The target is the bacterial OriC-binding nucleoid-associated protein.

Target sequence: MTVQDYLLKFRKISSLESLEKLFDHLNYTLTDDSDIINMYRAADHRRAELISGGRLFDVGQVPKSVWHYVQ

Starting antibody Fv, with residues marked HC (heavy chain) or LC (light chain) below and numbered sequentially along each chain: VH: QITLKESGPTLVKPTQTLTLTCTVSGFSLTSNDVHWIRQPPGKALEWLGVITRADKKVYNAAFMSRLTITKDNSKNQVVLTMNNMDPVDTATYYCARKWKFFGGLDYWGQGTLVTVSS VL: DIQMTQSPSSLSASVGDRVTITCKASQDVNDYLAWYQQKPGKAPKLLIYDATTLETGVPDRFSGSGYGTDFTFTISSLQPEDIATYFCQQLNKLRYTFGQGTKLEIK

Co-folded model of the target and the binder:
Amino acid sequence: MTVQDYLLKFRKISSLESLEKLFDHLNYTLTDDSDIINMYRAADHRRAELISGGRLFDVGQVPKSVWHYVQ
Amino acid sequence: QITLKESGPTLVKPTQTLTLTCTVSGFSLTSNDVHWIRQPPGKALEWLGVITRADKKVYNAAFMSRLTITKDNSKNQVVLTMNNMDPVDTATYYCARKWKFFGGLDYWGQGTLVTVSS
Amino acid sequence: DIQMTQSPSSLSASVGDRVTITCKASQDVNDYLAWYQQKPGKAPKLLIYDATTLETGVPDRFSGSGYGTDFTFTISSLQPEDIATYFCQQLNKLRYTFGQGTKLEIK
Repeated sequence: MTVQDYLLKFRKISSLESLEKLFDHLNYTLTDDSDIINMYRAADHRRAELISGGRLFDVGQVPKSVWHYVQ
Repeated sequence: QITLKESGPTLVKPTQTLTLTCTVSGFSLTSNDVHWIRQPPGKALEWLGVITRADKKVYNAAFMSRLTITKDNSKNQVVLTMNNMDPVDTATYYCARKWKFFGGLDYWGQGTLVTVSS
Repeated sequence: DIQMTQSPSSLSASVGDRVTITCKASQDVNDYLAWYQQKPGKAPKLLIYDATTLETGVPDRFSGSGYGTDFTFTISSLQPEDIATYFCQQLNKLRYTFGQGTKLEIK
């Protein structure tokens, strides 16, 4: 699955708490290296969206200033 | 002060196992990924693998049969183990941080030269 | 695997010159591309990530452009301290492949 595919899965979630539960599940279950990396990237992207009040960014378009606030 | 520092033996005999420790400071291993990279003398950088903030390990397929990366979050340590060393594995070995949200390695250790010879 | 090909392998330029280095990916890497500076005996230093974004503290004479497979790194006015080898790296797919490097010398 691509970064965009995983991002669409994470976009069904509106809270950081629920996102971290899905992230932990996928982290435990995924074994394909490309899926793992793409999932991590999508999860970080969705964390940035949620910390920005739910604002949506296209993949690769999260501002640097937003990244400084994501844990 | 974000720092990474590689430590371990500088001379290894062929067939032996290399163990290198990356000690980090100024950031948490639970919030950041740590990568291992090597550079043979006068040659290009070669990515070896990563251990993620959530303990997932991903290796370069060319090395995955003899490479292990582990970490201890409480000790701020990431450990590289590479089995069956050969003279072609002579290189400077680096650990580096990827800030979990960006597509670059923003802080690197100073590197340690590992020579593999009889 | 994605191969990263840098051009040129080496170049020599004068202080104040505009310097251009290119990096070509064998497959689409979107904008997941970084540029590094490495001085002799030192670790690489991140200059640019996501193809175009300057890392904090990097002088604005450095810039990057491109998307997909073709990327350009530019020094607008070469300074004496810019003597180094420059590497690109793709971060779209495993093995996070580096280019072979471009050695920059000053006349």

Every structure and binding effect described here is inferred by computation, and none has been measured.

## Design 1: LC Tyr49

LC Tyr49, a framework residue, only grazes target Lys64. What does LC Tyr49Arg do?

Predicted binding is essentially unchanged, so the starting design remains the parent, the best design so far and the base for the next. The arginine lies against Lys64, bringing two positive charges together, and HC Trp99 gains contact with target Trp67. Added packing and repulsion may cancel.

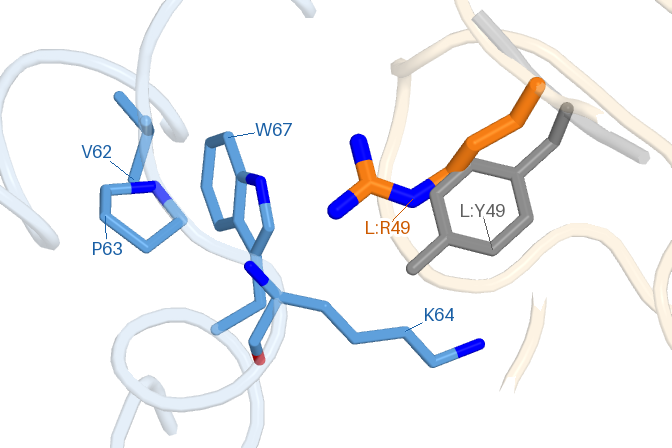
LC Tyr49Arg near target Lys64 and Trp67, with the old side chain in gray, the new one in orange and target residues in blue. Only one of the repeated predictions is pictured each time, with dashes for its possible hydrogen bonds; the text follows the consensus of the predictions, so the two can differ.

## Design 2: HC Lys100

In CDR-H3, HC Lys100 hydrogen-bonds to the backbone of target Gln71. How does HC Lys100Arg fare?

The predicted effect is neutral, and the parent stays. Arginine keeps that bond and forms a salt bridge with target Asp44, but it also sits near target Arg47, while HC Val58 loses contact with target Asp33. With opposite target charges so close together, a positive side chain may pay for whatever it gains.

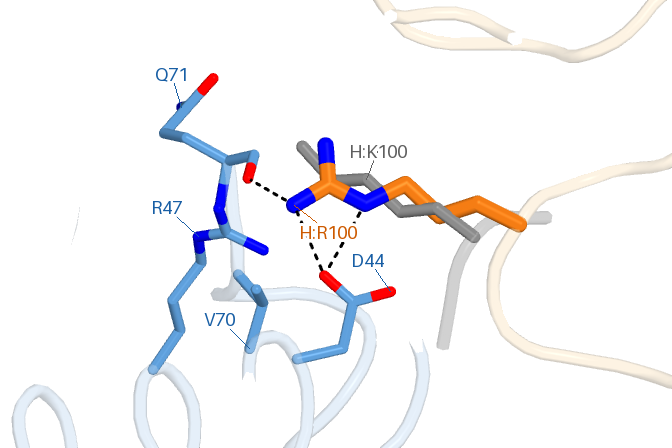
HC Lys100Arg with target Asp44, Arg47 and Gln71.

## Design 3: HC Lys56

HC Lys56 in CDR-H2 hydrogen-bonds to the backbone of target Asn27 and Leu30 and rests against Asn27 and Ile36. What follows from HC Lys56Ile?

The substitution is predicted to weaken binding greatly and is dropped. The model cannot place this antibody on the target reliably. A likely reason is that short, branched isoleucine has neither lysine's reach nor an amino group to offer backbone carbonyls.

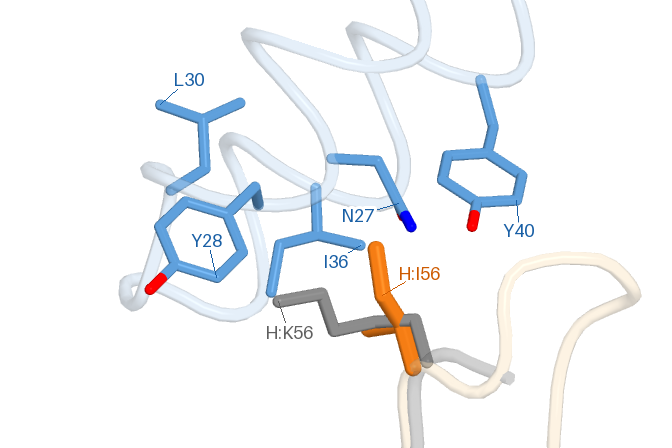
HC Lys56Ile, overlaid on the parent's pose, beside target Asn27, Leu30 and Ile36.

## Design 4: HC Ala54 and LC Asn92

HC Ala54 in CDR-H2 touches target Phe23 and hydrogen-bonds through its backbone to Asn27, while LC Asn92 in CDR-L3 brushes target Arg41. What about HC Ala54Gly + LC Asn92Tyr?

By the model, this design is far less likely to bind, and neither change is kept. No dependable binding pose emerges. Glycine may loosen the loop, or tyrosine may crowd the interface, but the two effects cannot be separated here.

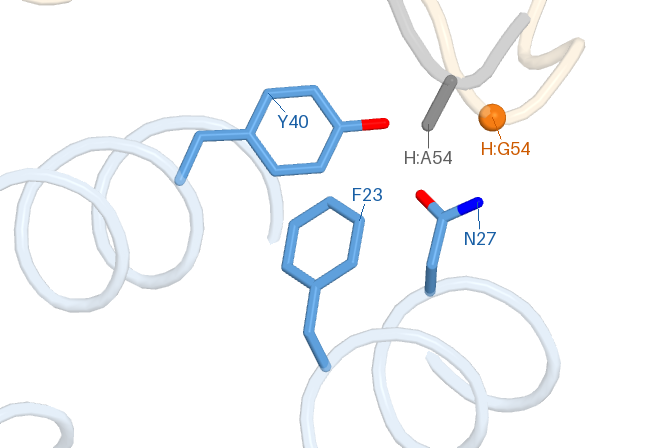
HC Ala54Gly with target Phe23, Asn27 and Tyr40.

## Design 5: HC Ala54

What if the same alanine, next to target Phe23 and Asn27, is changed alone, as HC Ala54Gln?

The predicted effect is strongly negative, so alanine stays. The complex is again too uncertain for its contacts to be read. Glutamine may simply be too large and polar for a spot where a methyl group meets an aromatic ring.

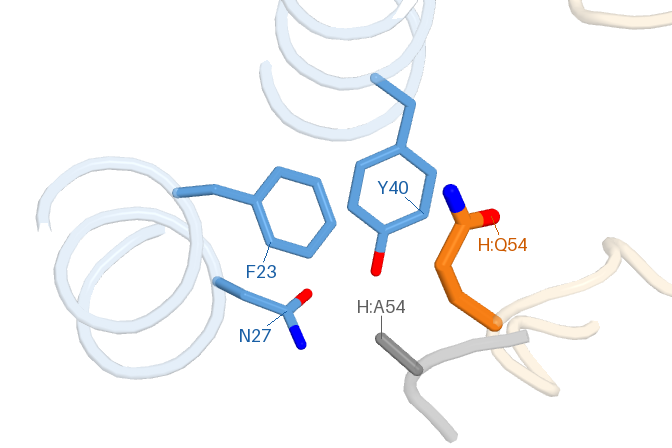
HC Ala54Gln beside target Phe23, Asn27 and Tyr40.

## Design 6: LC Tyr32

LC Tyr32 in CDR-L1 lies against target Arg41. What happens when LC Tyr32Phe removes its hydroxyl?

This is predicted to weaken binding, and the parent is retained. Phenylalanine meets Arg41 as tyrosine does, so the contacts do not explain the loss.

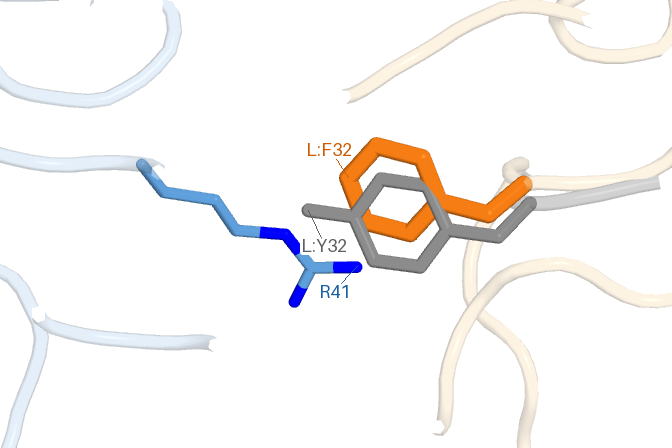
LC Tyr32Phe beside target Arg41, with the parent overlaid on the new pose.

## Design 7: HC Arg53

HC Arg53 in CDR-H2 leans on target Tyr40 and forms a salt bridge with Asp44, close to the positive charge of Arg47. How does HC Arg53Tyr compare?

It is predicted to strengthen binding, and this design becomes the parent. Tyrosine packs against target Phe23, Tyr40 and Arg47 and hydrogen-bonds to both Asp44 and Arg47. HC Ala54 also gains contact with Tyr40. A neutral ring with a hydroxyl probably suits this patch because it can engage the aromatic residues and both charges without repelling either.

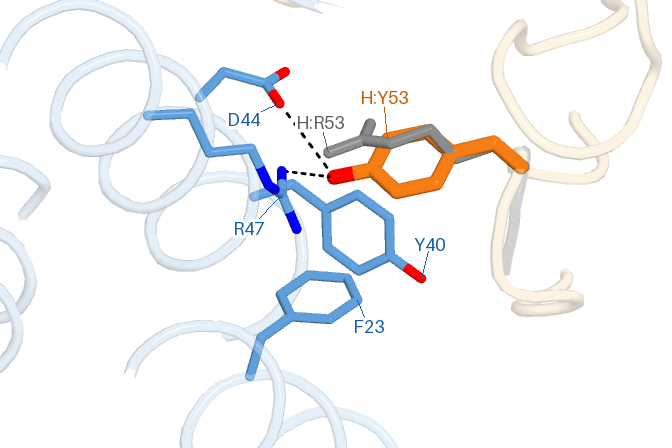
HC Arg53Tyr among target Phe23, Tyr40, Asp44 and Arg47.

## Design 8: HC Phe101

In this parent, HC Phe101 of CDR-H3 contacts target Tyr40, Arg41 and Asp44. What comes of removing its side chain with HC Phe101Gly?

The predicted effect is positive, and the substitution is carried forward. The glycine backbone hydrogen-bonds to Asp44, although HC Lys100 loses contact with target Trp67. Removing the ring may let the main chain approach a charged stretch of helix that is poorly suited to a bulky hydrophobic group.

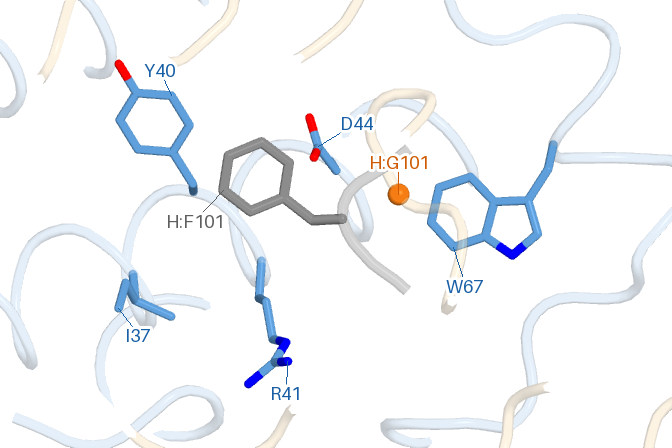
HC Phe101Gly with target Tyr40, Arg41, Asp44 and Trp67.

## Design 9: HC Tyr53

HC Tyr53 now sits against target Phe23, Tyr40 and Asp44, with hydrogen bonds to Asp44 and Arg47. What does the larger ring of HC Tyr53Trp bring?

The model rates this design far less likely to bind, so tyrosine stays. Tryptophan touches Phe23, Tyr40 and Arg47 but makes neither hydrogen bond. Elsewhere some packing is gained, and LC Thr56 loses a hydrogen bond to target Lys64. Aromatic bulk appears insufficient without the bonds that tyrosine supplies.

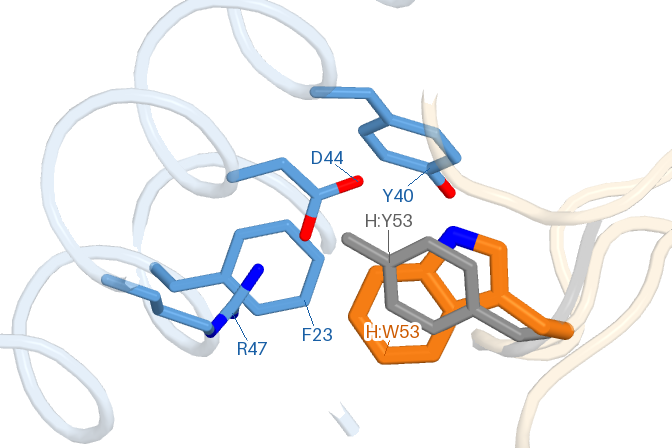
HC Tyr53Trp among target Phe23, Tyr40, Asp44 and Arg47.

## Design 10: HC Thr52

HC Thr52 in CDR-H2 both touches and hydrogen-bonds to target Tyr40. Where does HC Thr52Leu lead?

The design is more likely to bind, by the model, and takes over as parent. Leucine gives up the hydrogen bond but stays against Tyr40. Its neighbors gain contacts: the HC Ala54 backbone bonds to Tyr40, HC Lys56 packs against target Asn27, and HC Val58 reaches target Ile37. The hydrophobic side chain may seat the whole loop better.

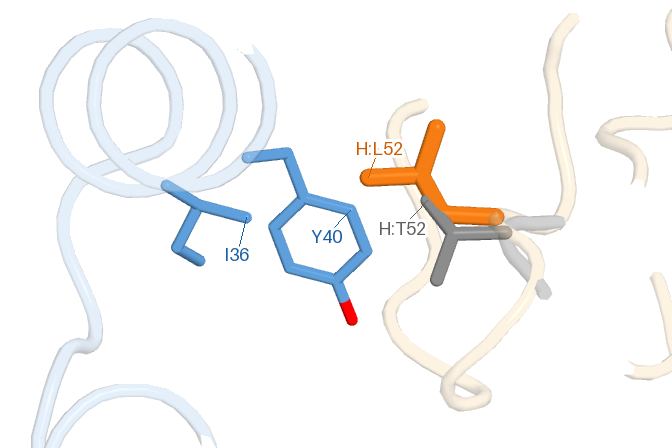
HC Thr52Leu beside target Ile36 and Tyr40.

## Design 11: HC Val58

Further along CDR-H2, HC Val58 contacts target Asp33 and Ile37. Does HC Val58Ala make a difference?

Hardly any is predicted, and the parent keeps valine. Alanine still meets Asp33 but no longer Ile37, and the LC Leu54 backbone gains a hydrogen bond to target Lys64. Valine's contact with Ile37 seems to contribute little.

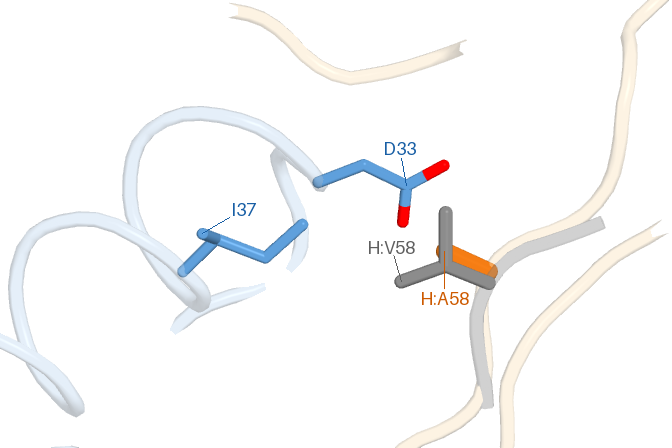
HC Val58Ala with target Asp33 and Ile37.

## Design 12: HC Tyr53

HC Tyr53 links the target's Phe23 and Tyr40 rings with its charged Asp44 and Arg47. How does a negative charge fare there, in HC Tyr53Asp?

It is predicted to weaken binding sharply and is not kept. Aspartate loses all of tyrosine's partners, instead touching and hydrogen-bonding to target Asn27. HC Ala54 also loses its contact with Phe23 and its backbone bonds to Asn27 and Tyr40. The missing ring, perhaps with repulsion from Asp44, seems to unsettle the loop.

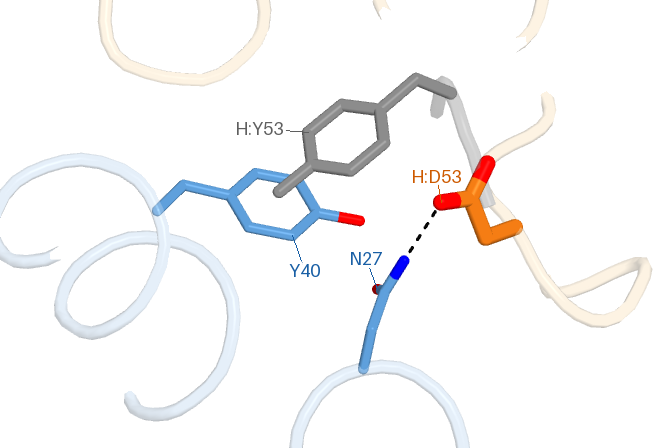
HC Tyr53Asp near target Asn27 and Tyr40, with the parent overlaid on the new pose.

## Design 13: HC Tyr53

HC Tyr53Arg puts the starting residue in place of the tyrosine that bonds to target Asp44 and Arg47. What does it do in the current parent?

The predicted effect is large and negative, leaving the parent in place. Arginine touches target Tyr40 and restores the salt bridge to Asp44, but it misses Phe23 and sits close to the like charge of Arg47. HC Leu52 gains contact with target Ile37, while HC Ala54 loses its bond to Tyr40. The salt bridge is apparently worth less than tyrosine's combined packing and hydrogen bonding.

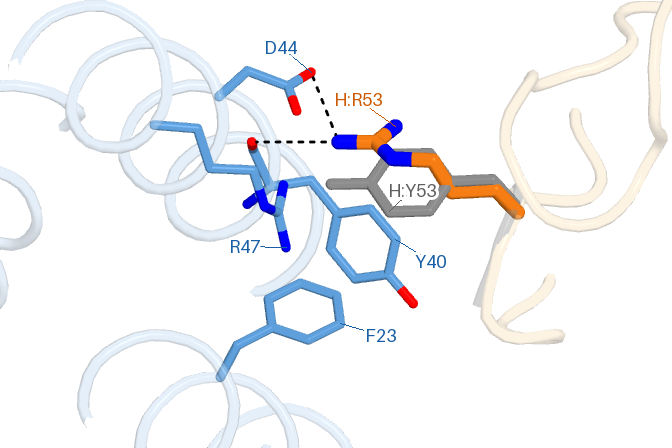
HC Tyr53Arg among target Phe23, Tyr40, Asp44 and Arg47.

## Design 14: LC Tyr32

LC Tyr32 now only skims target Arg41 and Val59. What is the effect of LC Tyr32Gly?

Modelled binding stays about level, and the parent is unchanged. Glycine makes no lasting contact with the target. The ring seems dispensable in this parent, though that leaves unexplained why phenylalanine is unfavorable in the starting design.

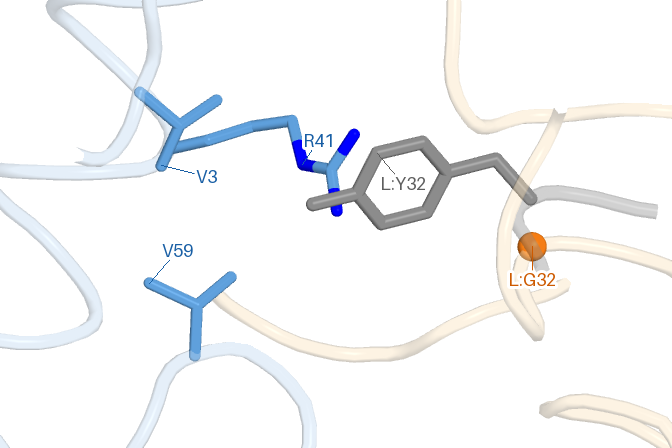
LC Tyr32Gly with target Val3, Arg41 and Val59.

## Design 15: LC Leu94

LC Leu94 in CDR-L3 rests on target Asp33 and Ile37. How does LC Leu94His turn out?

By the model, it is about as likely to bind as the parent, which is retained. Histidine only brushes target Ser34, and LC Asn92 loses a backbone hydrogen bond to target Arg41. These contacts probably bear little of the load.

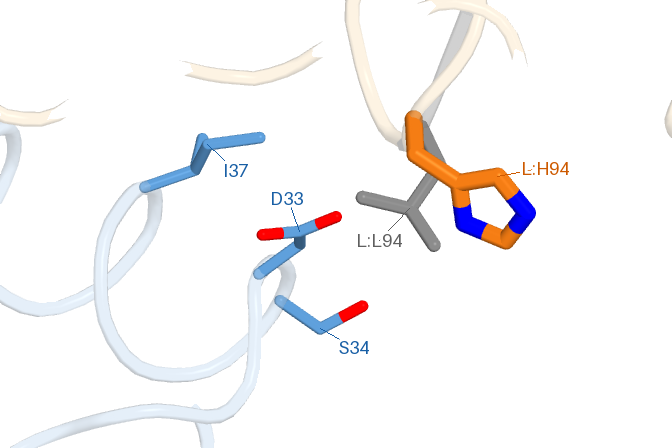
LC Leu94His near target Asp33, Ser34 and Ile37.

## Design 16: HC Phe102 and LC Tyr96

HC Phe102 in CDR-H3 lies against target Trp67, and LC Tyr96 in CDR-L3 against target Ile37. What results from HC Phe102Ile + LC Tyr96Phe?

Together they are predicted to strengthen binding, and both pass into the new parent. HC Ile102 merely grazes target Lys64, while LC Phe96 stays on Ile37, now joined by HC Leu52. HC Lys100 loses contact with target Gln71, and LC Thr56 its hydrogen bond to Lys64. A more hydrophobic setting for Ile37 may help, but neither substitution can be credited alone.

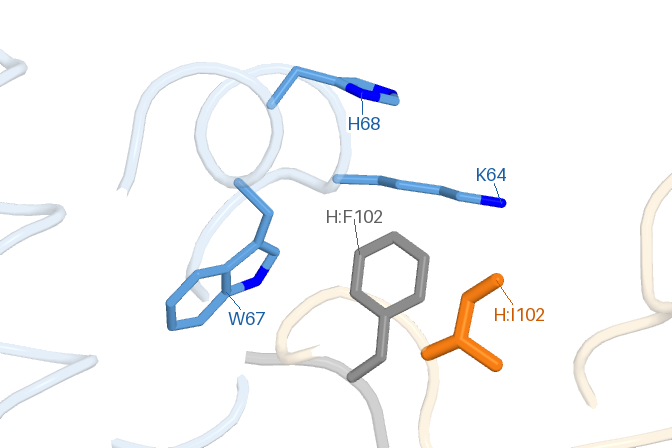
HC Phe102Ile with target Lys64, Trp67 and His68.

## Design 17: LC Leu94

In this parent, LC Leu94 touches target Asp33 and Ser34. What changes with LC Leu94Phe?

The predicted effect is neutral, so leucine stays. Phenylalanine spreads over target Asp33, Ile36 and Ile37, and LC Tyr32 gains contact with target Arg41, while HC Lys100 loses target Val70. Wider contact here does not seem to bring a net benefit.

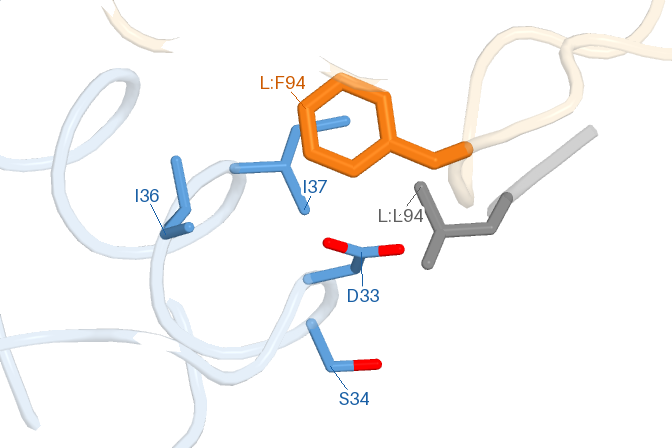
LC Leu94Phe with target Asp33, Ser34, Ile36 and Ile37.

## Design 18: LC Thr53 and LC Leu94

LC Thr53 in CDR-L2 has no consistent target contact, while LC Leu94 meets target Asp33 and Ser34. What does LC Thr53Lys + LC Leu94Phe do?

Predicted binding hardly moves, and the pair is not adopted. The lysine just reaches target Gly60, and phenylalanine has the same partners as leucine, so the interface probably gains little.

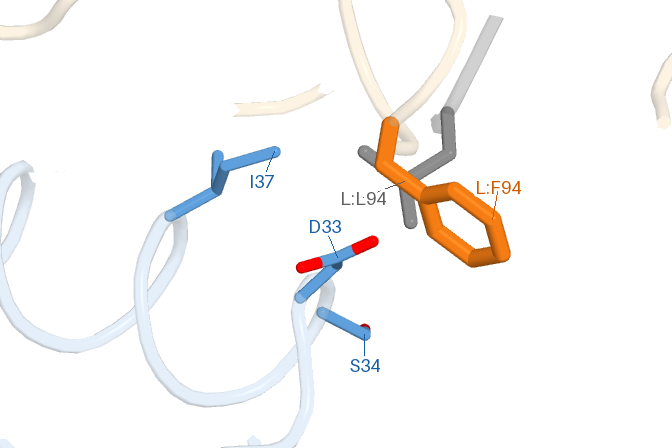
LC Leu94Phe beside target Asp33, Ser34 and Ile37.

## What the predictions favor

Design 16 is the best overall and, by the model, far more likely to bind than the starting design. It carries HC Thr52Leu + HC Arg53Tyr + HC Phe101Gly + HC Phe102Ile + LC Tyr96Phe, and its interface is predicted with confidence.

Its sequence: VH: QITLKESGPTLVKPTQTLTLTCTVSGFSLTSNDVHWIRQPPGKALEWLGVILYADKKVYNAAFMSRLTITKDNSKNQVVLTMNNMDPVDTATYYCARKWKGIGGLDYWGQGTLVTVSS VL: DIQMTQSPSSLSASVGDRVTITCKASQDVNDYLAWYQQKPGKAPKLLIYDATTLETGVPDRFSGSGYGTDFTFTISSLQPEDIATYFCQQLNKLRFTFGQGTKLEIK

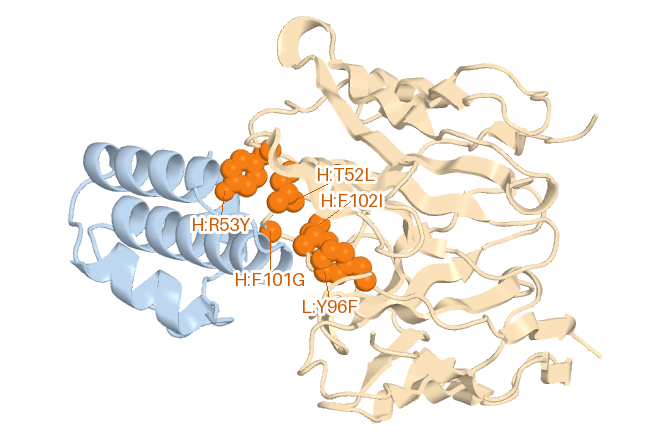
The whole final complex, with the target in pale blue, the binder in pale orange and side chains that differ from the start as orange spheres.

The predictions place most weight on CDR-H2. They favor tyrosine at HC 53, where it packs against target Phe23 and Tyr40 and hydrogen-bonds to Asp44 and Arg47. Around it, they favor hydrophobic leucine at HC 52 against target Ile37 and Tyr40, small alanine at HC 54 against Phe23, and lysine at HC 56 to reach the backbone of target Asn27 and Leu30.

Beyond that loop, they prefer glycine to phenylalanine at HC 101, and favor HC Ile102 and LC Phe96 as a pair. HC 58, HC 100, LC 49, LC 53 and LC 94 tolerate the substitutions tried, without predicted gain.

The changes the model disfavors most are tryptophan, aspartate or arginine at HC 53, glutamine at HC 54, isoleucine at HC 56, and the combination HC Ala54Gly + LC Asn92Tyr. LC Tyr32Phe carries a smaller predicted cost in the starting design.